Mutations of a minibinder against the immunity protein CdiI

The starting design was an 82-residue minibinder that sat against its target, the ribonuclease toxin immunity protein CdiI from Bacillaceae, through its first helix and a stretch near its C-terminus. All structures and all changes in binding described here were predicted by computation, and none was confirmed by measurement.

Target sequence: MDFKKLNERSNDYIIDLYFEYIGKINFLTALEEFSHGSGFGILDAGCEFAQNFKNWEDGYFGDNGVQILFSPPLVEQDESFVINADDFFRGIERAITRFGFNHLQCEEHLKHIREKVK

Starting design: QKLTPAEFTELNLLYNEAAQASEDEQSAKEALVAEILASPDSPLAAKLADPDSPEMKEFLKELEDGQWVGPEGRREYLRERR

The two are predicted to dock like this:
């Protein structure tokens, strides 16, 4: 997967690319932050939850979902993608499998993430 | 010799691949260097000497320090980067 022509990619591609960038090493840290109701980023890629913004703040993208963000120099200009909660959650499940974690070890985080990501 | 932003991004993606196949950090670093050296024309090959080089340590430290949480954390990260 690469960071080119992102506006032509599916939501699942964007989500999977985000998790590929943060990587296996940071994945459990990301889940911990998600379970507390916050997005997580490393360097030029990250995500933010709708609940992280008040409606008057720069970056507000609506009341629901997750905004995945890429910034230079990873991409040529700032790019953002609003992802619904169900797609994002399925992306987490794909990443758990891809990185070789046991779903049972992540079950408590997943329960809390379901409560936090609308 | 510092990594360019594009080289840093390439290195992070390669490191994440290496880490998927590895049991620990040292094995991940060794696999990363092996992958880099398999592509001797890469600018990364010229800048990385081994898994314990100062350049590798700088990369891993910058990666760890580059974590950010929430909109305020992101704004601070973007403001402070070079």

The binder's first helix ran from target Pro73 and Leu74 toward target Tyr21 and Ile25. The end of its fourth helix and the following loop lay along target Phe40 to Leu43, held by backbone hydrogen bonds from binder Gly66 and Trp68. In the fifth helix, binder Pro71 rested on target Phe53, and binder Arg81 formed a salt bridge with target Asp44.

The first candidate changed binder tryptophan 68 to methionine. The tryptophan had packed against target Gly41, Ile42 and Gly46 and hydrogen-bonded to the backbone of target Gly41 and Leu43. The binder bearing this mutation was predicted to engage the target less tightly than the starting design, which remained the running best. Met68 retained the contacts with target Gly41 and Ile42 but lost the others, probably because it lacks the broad ring and hydrogen-bond donor of an indole.

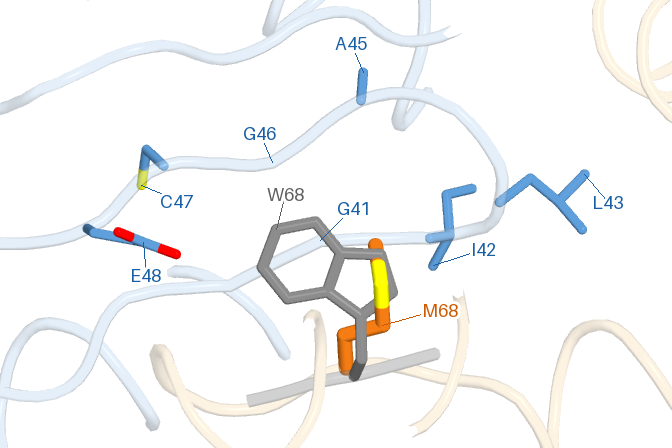
Tryptophan 68 to methionine, with the old side chain in gray, the new in orange and target residues, including Gly41, Ile42, Leu43 and Gly46, in blue. The close-ups each come from a single predicted structure, whose polar contacts are dashed; the discussion ignores those that don't recur across predictions.

The next candidate combined asparagine 12 to phenylalanine with glutamate 23 to aspartate. Asn12, in the first helix, had hydrogen-bonded to the backbone of target Tyr21, while loop residue Glu23 had no lasting contact. Predicted association was favored over the running best, and both mutations were carried forward. Phe12 lay against target Tyr21, Ile22, Ile42 and Leu43, and Asp23 stayed free. Covering this hydrophobic patch was the likelier source of the gain, although neither mutation was tested alone.

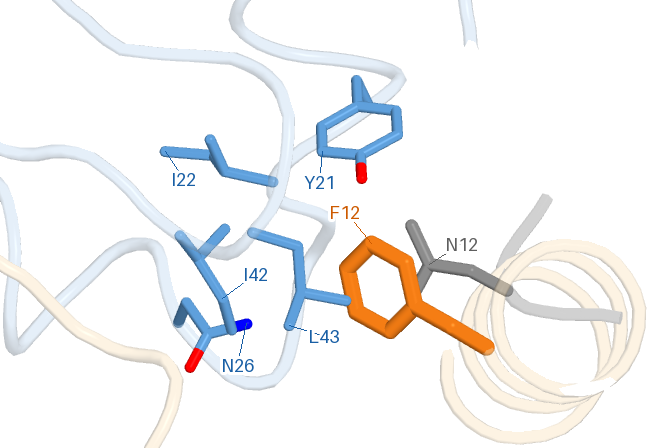
Asparagine 12 to phenylalanine, with target Tyr21, Ile22, Ile42 and Leu43.

Glutamate 62 to alanine altered a fourth-helix residue with no stable target contact. The mutation was computed to be roughly binding-neutral and was not kept. Ala62 also found no partner, suggesting that the charge contributed little.

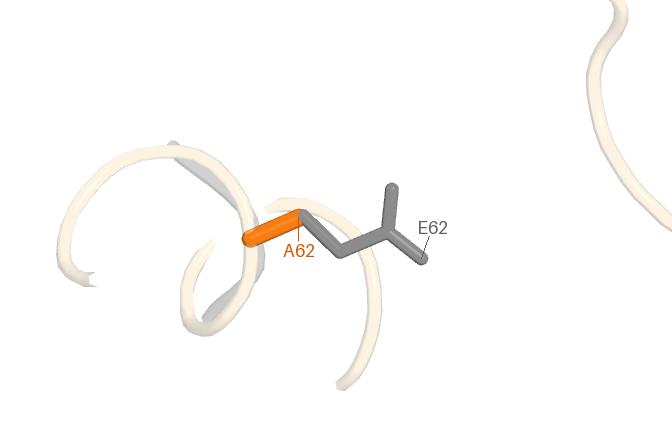
Glutamate 62 to alanine, with no target residue near enough to draw.

Arginine 74 to isoleucine replaced a fifth-helix residue that had reached target Leu69. This binder was predicted to engage the target far less tightly than the running best. Ile74 met target Glu48 and Phe53 instead, and binder Pro71 lost its packing there. The shorter, branched side chain may have unseated the start of the helix.

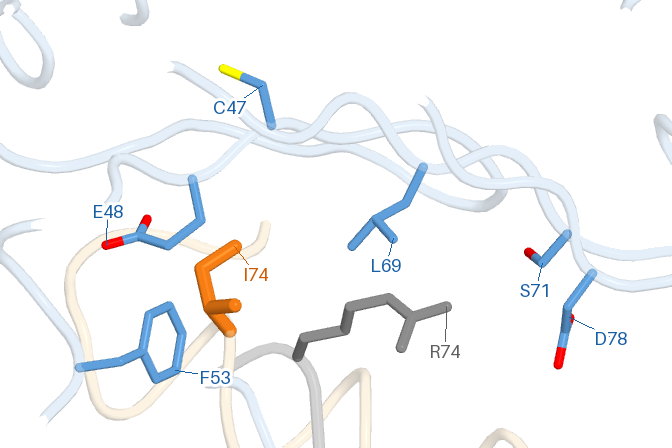
Arginine 74 to isoleucine, with target Glu48, Phe53 and Leu69.

Glycine 70 to histidine enlarged a loop residue that had only grazed target Gly39 and Glu48. Modelled association was strongly disfavored relative to the running best. His70 made no lasting contact, and the contacts alone did not explain so large a loss. The loop may need a backbone shape that glycine adopts most easily.

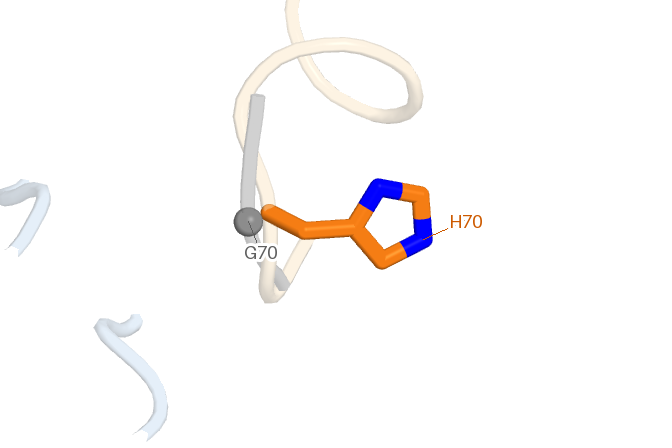
Glycine 70 to histidine, with no target residue close enough to show.

Alanine 19 to leucine changed a first-helix residue resting on target Ile25. Applied to the running best, it was predicted to disfavor binding. Leu19 still touched target Ile25, but binder Tyr15 no longer did, so the added bulk may have displaced a useful neighbor.

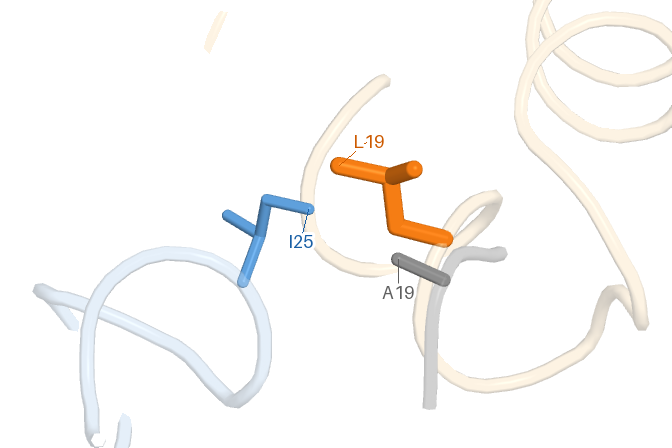
Alanine 19 to leucine, beside target Ile25.

Phenylalanine 12 to asparagine was combined with glutamate 30 to aspartate and leucine 78 to glutamate. Only Phe12 had held the target, at the patch around its Tyr21 and Ile42. The resulting binder was expected to engage the target less tightly than the running best. Asn12 regained its backbone hydrogen bond to target Tyr21 but gave up the hydrophobic packing, which again pointed to the ring's value without isolating it.

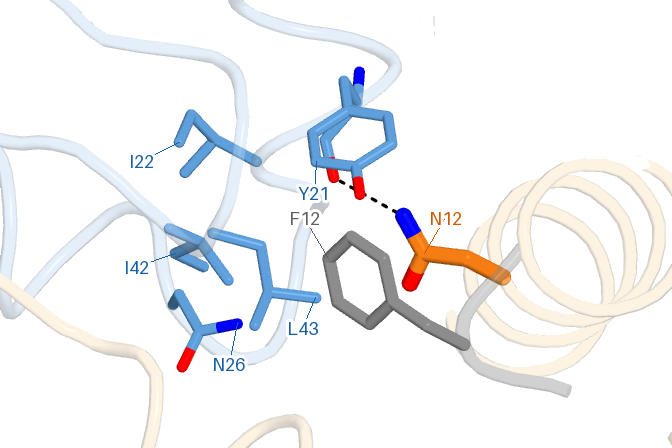
Phenylalanine 12 to asparagine, with target Tyr21, Ile22, Ile42 and Leu43.

Tryptophan 68 to valine replaced the loop residue lying over target Gly41, Ile42, Ala45 and Gly46. Computed association was strongly disfavored relative to the running best. Val68 merely brushed target Phe40 and Gly41, its position's hydrogen bonds to the target backbone vanished, and binder Arg74 left target Leu69. Valine was probably too short to anchor the loop even as well as methionine had.

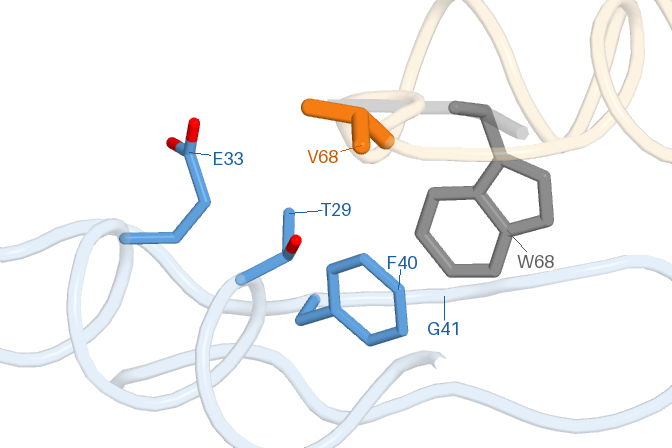
Tryptophan 68 to valine, with the old binder laid onto the new pose near target Thr29, Glu33, Phe40 and Gly41.

Another candidate joined proline 5 to asparagine, serine 22 to valine and glutamine 67 to isoleucine. Pro5 and Ser22 had lightly touched target Pro73 and Lys24, respectively, while Gln67 had hydrogen-bonded to target Asn26 and lain against target Phe40 and Ile42. Together the mutations were predicted to favor binding, and all were carried forward. Ile67 kept the packing without the hydrogen bond, the backbone of Val22 bonded to target Lys24, and binder Asp23 formed a salt bridge with that lysine. Either the more hydrophobic loop residue or the new polar contacts could have been responsible.

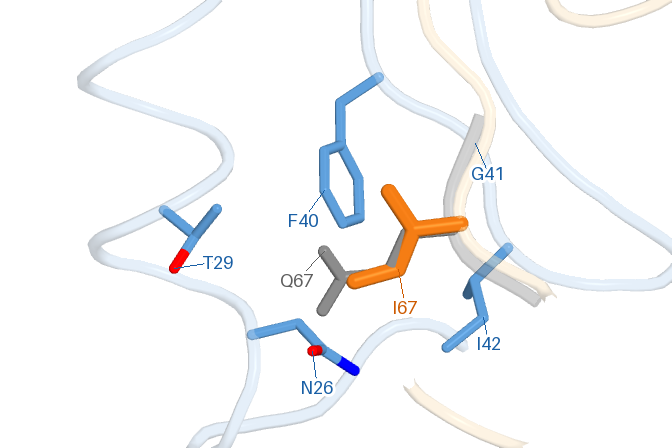
Glutamine 67 to isoleucine, with target Asn26, Phe40 and Ile42.

Alanine 19 to glutamate, tryptophan 68 to phenylalanine and tyrosine 77 to glutamate came next. The old residues had contacted target Ile25, the target segment around Gly41 and target Leu43, respectively. This binder was predicted to engage the target far less tightly than the running best. It could not be placed reliably, so its contacts were unknown. Charges facing hydrophobic residues and the loss of the indole were both plausible causes.

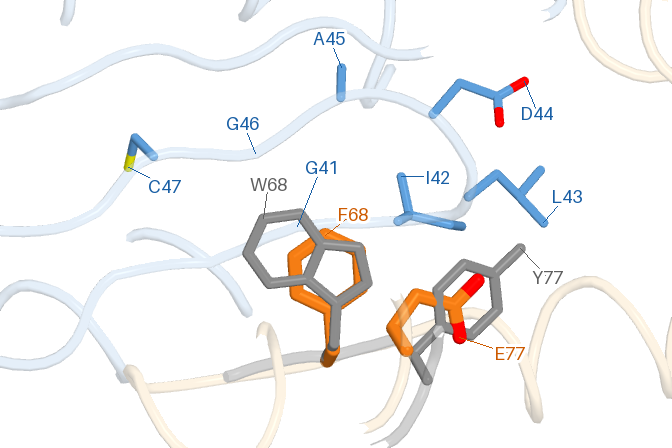
Tryptophan 68 to phenylalanine and tyrosine 77 to glutamate, with target Gly41 through Cys47.

Glycine 66 to phenylalanine was paired with proline 71 to valine. Gly66 had shared a backbone hydrogen bond with target Leu43, and Pro71 had rested on target Glu48, Asn52 and Phe53. Predicted association was strongly disfavored relative to the running best. Phe66 kept the bond and added packing against target Leu43, while Val71 lost target Glu48. New polar contacts formed nearby, but the first helix lost others, including binder Thr9's bond to target Asp44, suggesting a less favorable overall seating.

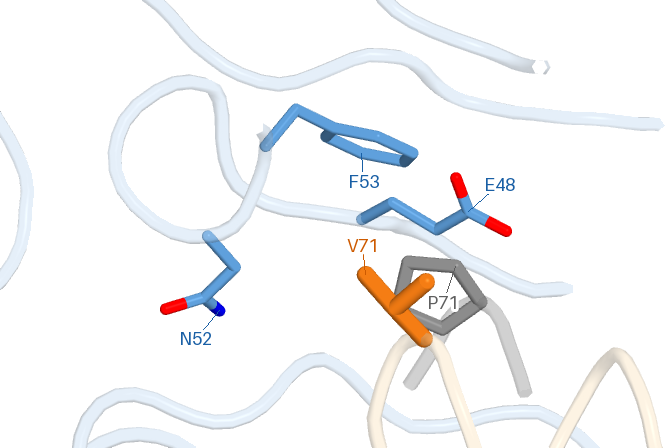
Proline 71 to valine, with target Glu48, Asn52 and Phe53.

Phenylalanine 8 to isoleucine changed a first-helix residue lying against target Leu43. The mutation was computed to favor binding and was carried forward. Ile8 kept that contact, and binder Thr9 and Leu13 now reached target Leu74, although binder Val22 lost its bond to target Lys24. The smaller hydrophobic side chain may have let the helix settle closer.

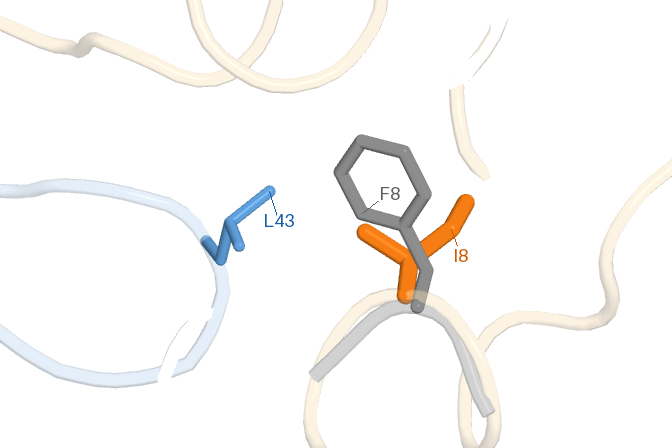
Phenylalanine 8 to isoleucine, beside target Leu43.

Asparagine 16 to histidine replaced a first-helix residue hydrogen-bonded to the backbone of target Tyr21. The binder bearing it was predicted to engage the target less tightly than the running best. His16 only skimmed target Met1, Glu20, Tyr21 and Gly23, and binder Ala19 left target Ile25. The ring probably could not reproduce the bonding geometry of the compact amide.

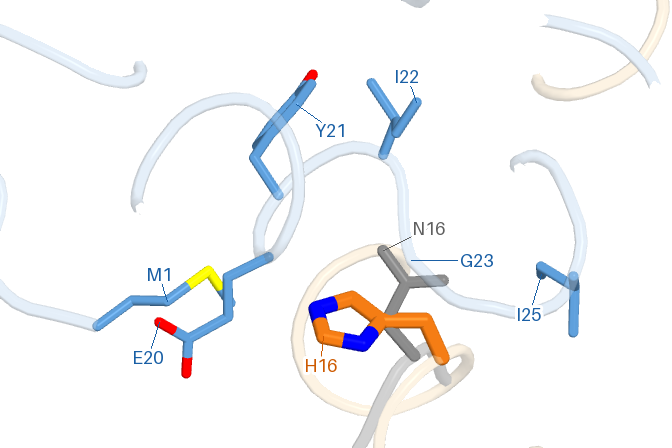
Asparagine 16 to histidine, with target Met1, Glu20, Tyr21 and Gly23.

Glycine 66 to phenylalanine was then tried alone, at the fourth-helix position whose backbone bonded to target Leu43. Modelled association was strongly disfavored relative to the running best. Phe66 preserved the bond and packed against target Ile42 and Leu43, but binder Thr9 and Leu13 lost target Leu74, and binder Ala19 lost target Ile25. This mutation therefore sufficed for a large predicted loss, perhaps because its bulk shifted the first helix.

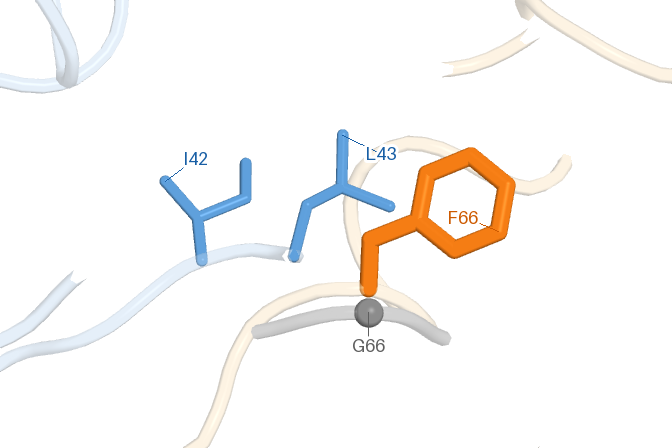
Glycine 66 to phenylalanine, with target Ile42 and Leu43.

Leucine 13 to isoleucine was combined with alanine 21 to glutamate. Leu13 had touched target Met1, Tyr21 and Leu74, whereas loop residue Ala21 had no stable partner. The pair was predicted to be about binding-neutral and was not kept. Ile13 retained only target Met1, while binder Asn16 gained packing against target Gly23, possibly in compensation.

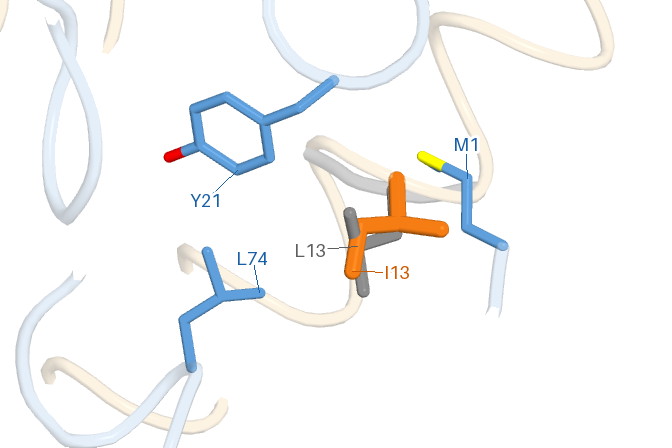
Leucine 13 to isoleucine, with target Met1, Tyr21 and Leu74.

Glutamine 20 to alanine came with alanine 34 to glutamate. Gln20 had grazed target Lys24, and Ala34, in the second helix, had no lasting contact. This binder was expected to engage the target about as tightly as the running best, which was retained. The contacts were unchanged, suggesting that neither side chain mattered much.

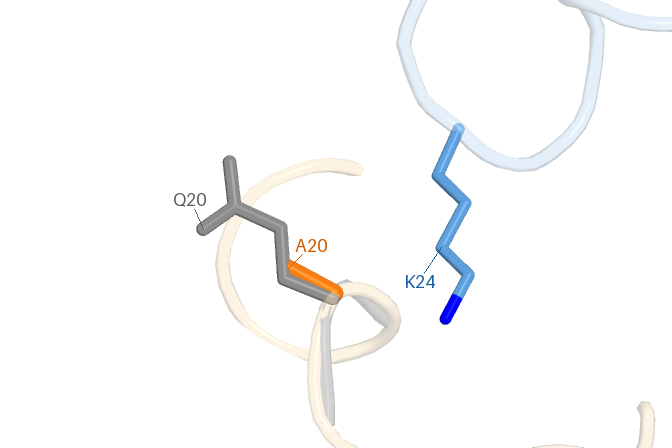
Glutamine 20 to alanine, beside target Lys24.

Lysine 2 to arginine was tried together with leucine 13 to isoleucine and alanine 21 to glutamate. Of the old residues, only Leu13 had held the target, through target Met1, Tyr21 and Leu74. Computed association was on par with the running best, and nothing was carried forward. Arg2 found no partner, and the contacts shifted just as they had without it.

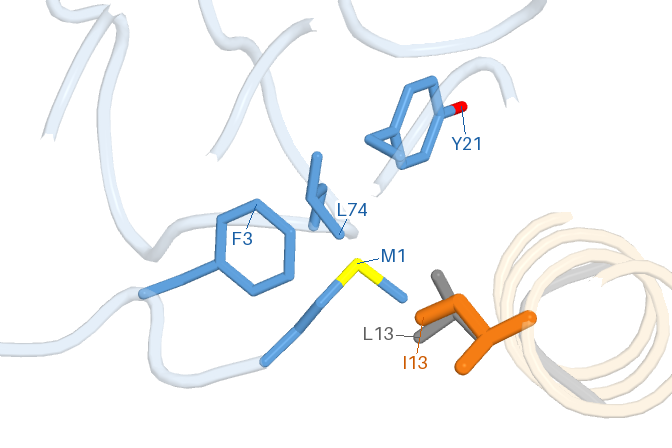
Leucine 13 to isoleucine, with target Met1, Phe3, Tyr21 and Leu74.

Serine 39 to methionine changed a loop residue outside the interface. The mutation was predicted to be essentially binding-neutral and was not adopted. Met39 formed no stable contact either, which probably explained the result.

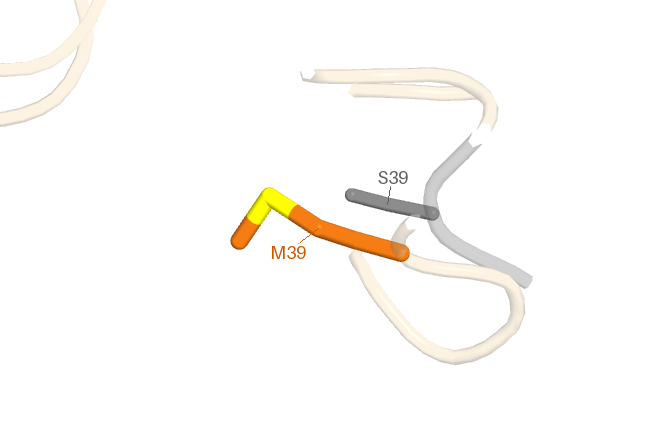
Serine 39 to methionine, with no target residue near enough to draw.

Alanine 21 to glutamate was tested alone, at a loop position lacking a steady target partner. The binder bearing it was predicted to engage the target about as tightly as the running best, which stood. Glu21 remained free, and binder Asn16 gained contact with target Gly23, apparently to little effect.

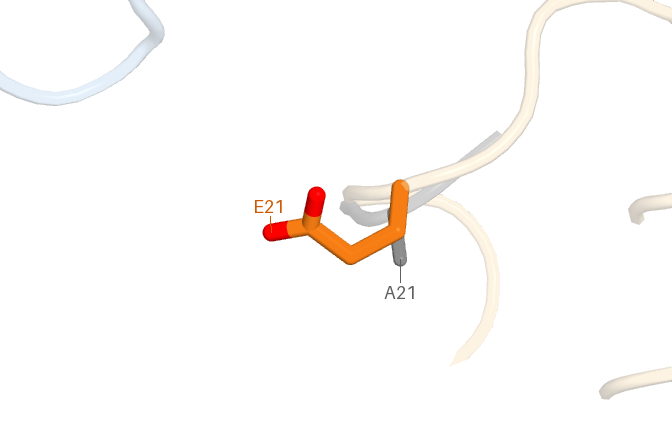
Alanine 21 to glutamate, with no target residue close enough to show.

The overall best design carried proline 5 to asparagine, phenylalanine 8 to isoleucine, asparagine 12 to phenylalanine, serine 22 to valine, glutamate 23 to aspartate and glutamine 67 to isoleucine. Its predicted binding was far better than that of the starting design, and its interface was modelled with confidence.

Final design: QKLTNAEITELFLLYNEAAQAVDDEQSAKEALVAEILASPDSPLAAKLADPDSPEMKEFLKELEDGIWVGPEGRREYLRERR

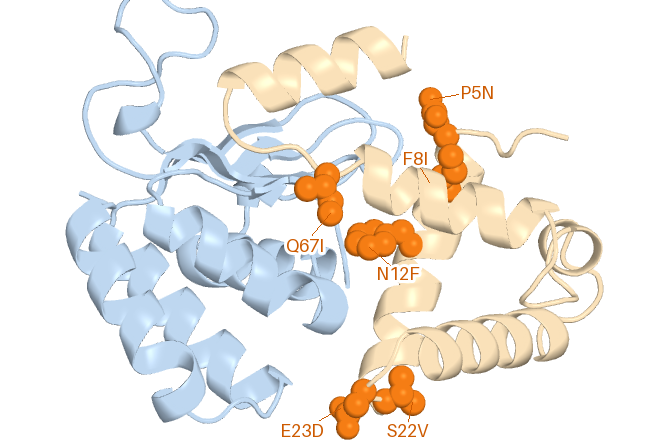
The final complex, with the target in pale blue, the binder in pale orange and side chains that differ from the start as orange spheres.

Along the binder's first helix, the predictions favored hydrophobic side chains of fitting size: isoleucine at position 8 against target Leu43, and a small alanine at 19 beside target Ile25. They also favored asparagine at 16, bonded to the backbone of target Tyr21. Phenylalanine at 12 over the target's hydrophobic patch, isoleucine at 67 on target Phe40 and Ile42, and aspartate at 23 near target Lys24 all belonged to favored candidates, though none was isolated.

In the other half of the interface, the predictions favored keeping binder Trp68 as the loop's anchor, glycines at 66 and 70, and the long Arg74. Binder Pro71 and Tyr77 supplied further packing, and binder Arg75 and Arg81 paired with target Glu57 and Asp44, but their separate contributions were untested. The changes to avoid were a smaller side chain at 68, added bulk at 16, 19, 66 or 70, and a short branched residue at 74. Candidates that changed only positions outside the interface made little predicted difference.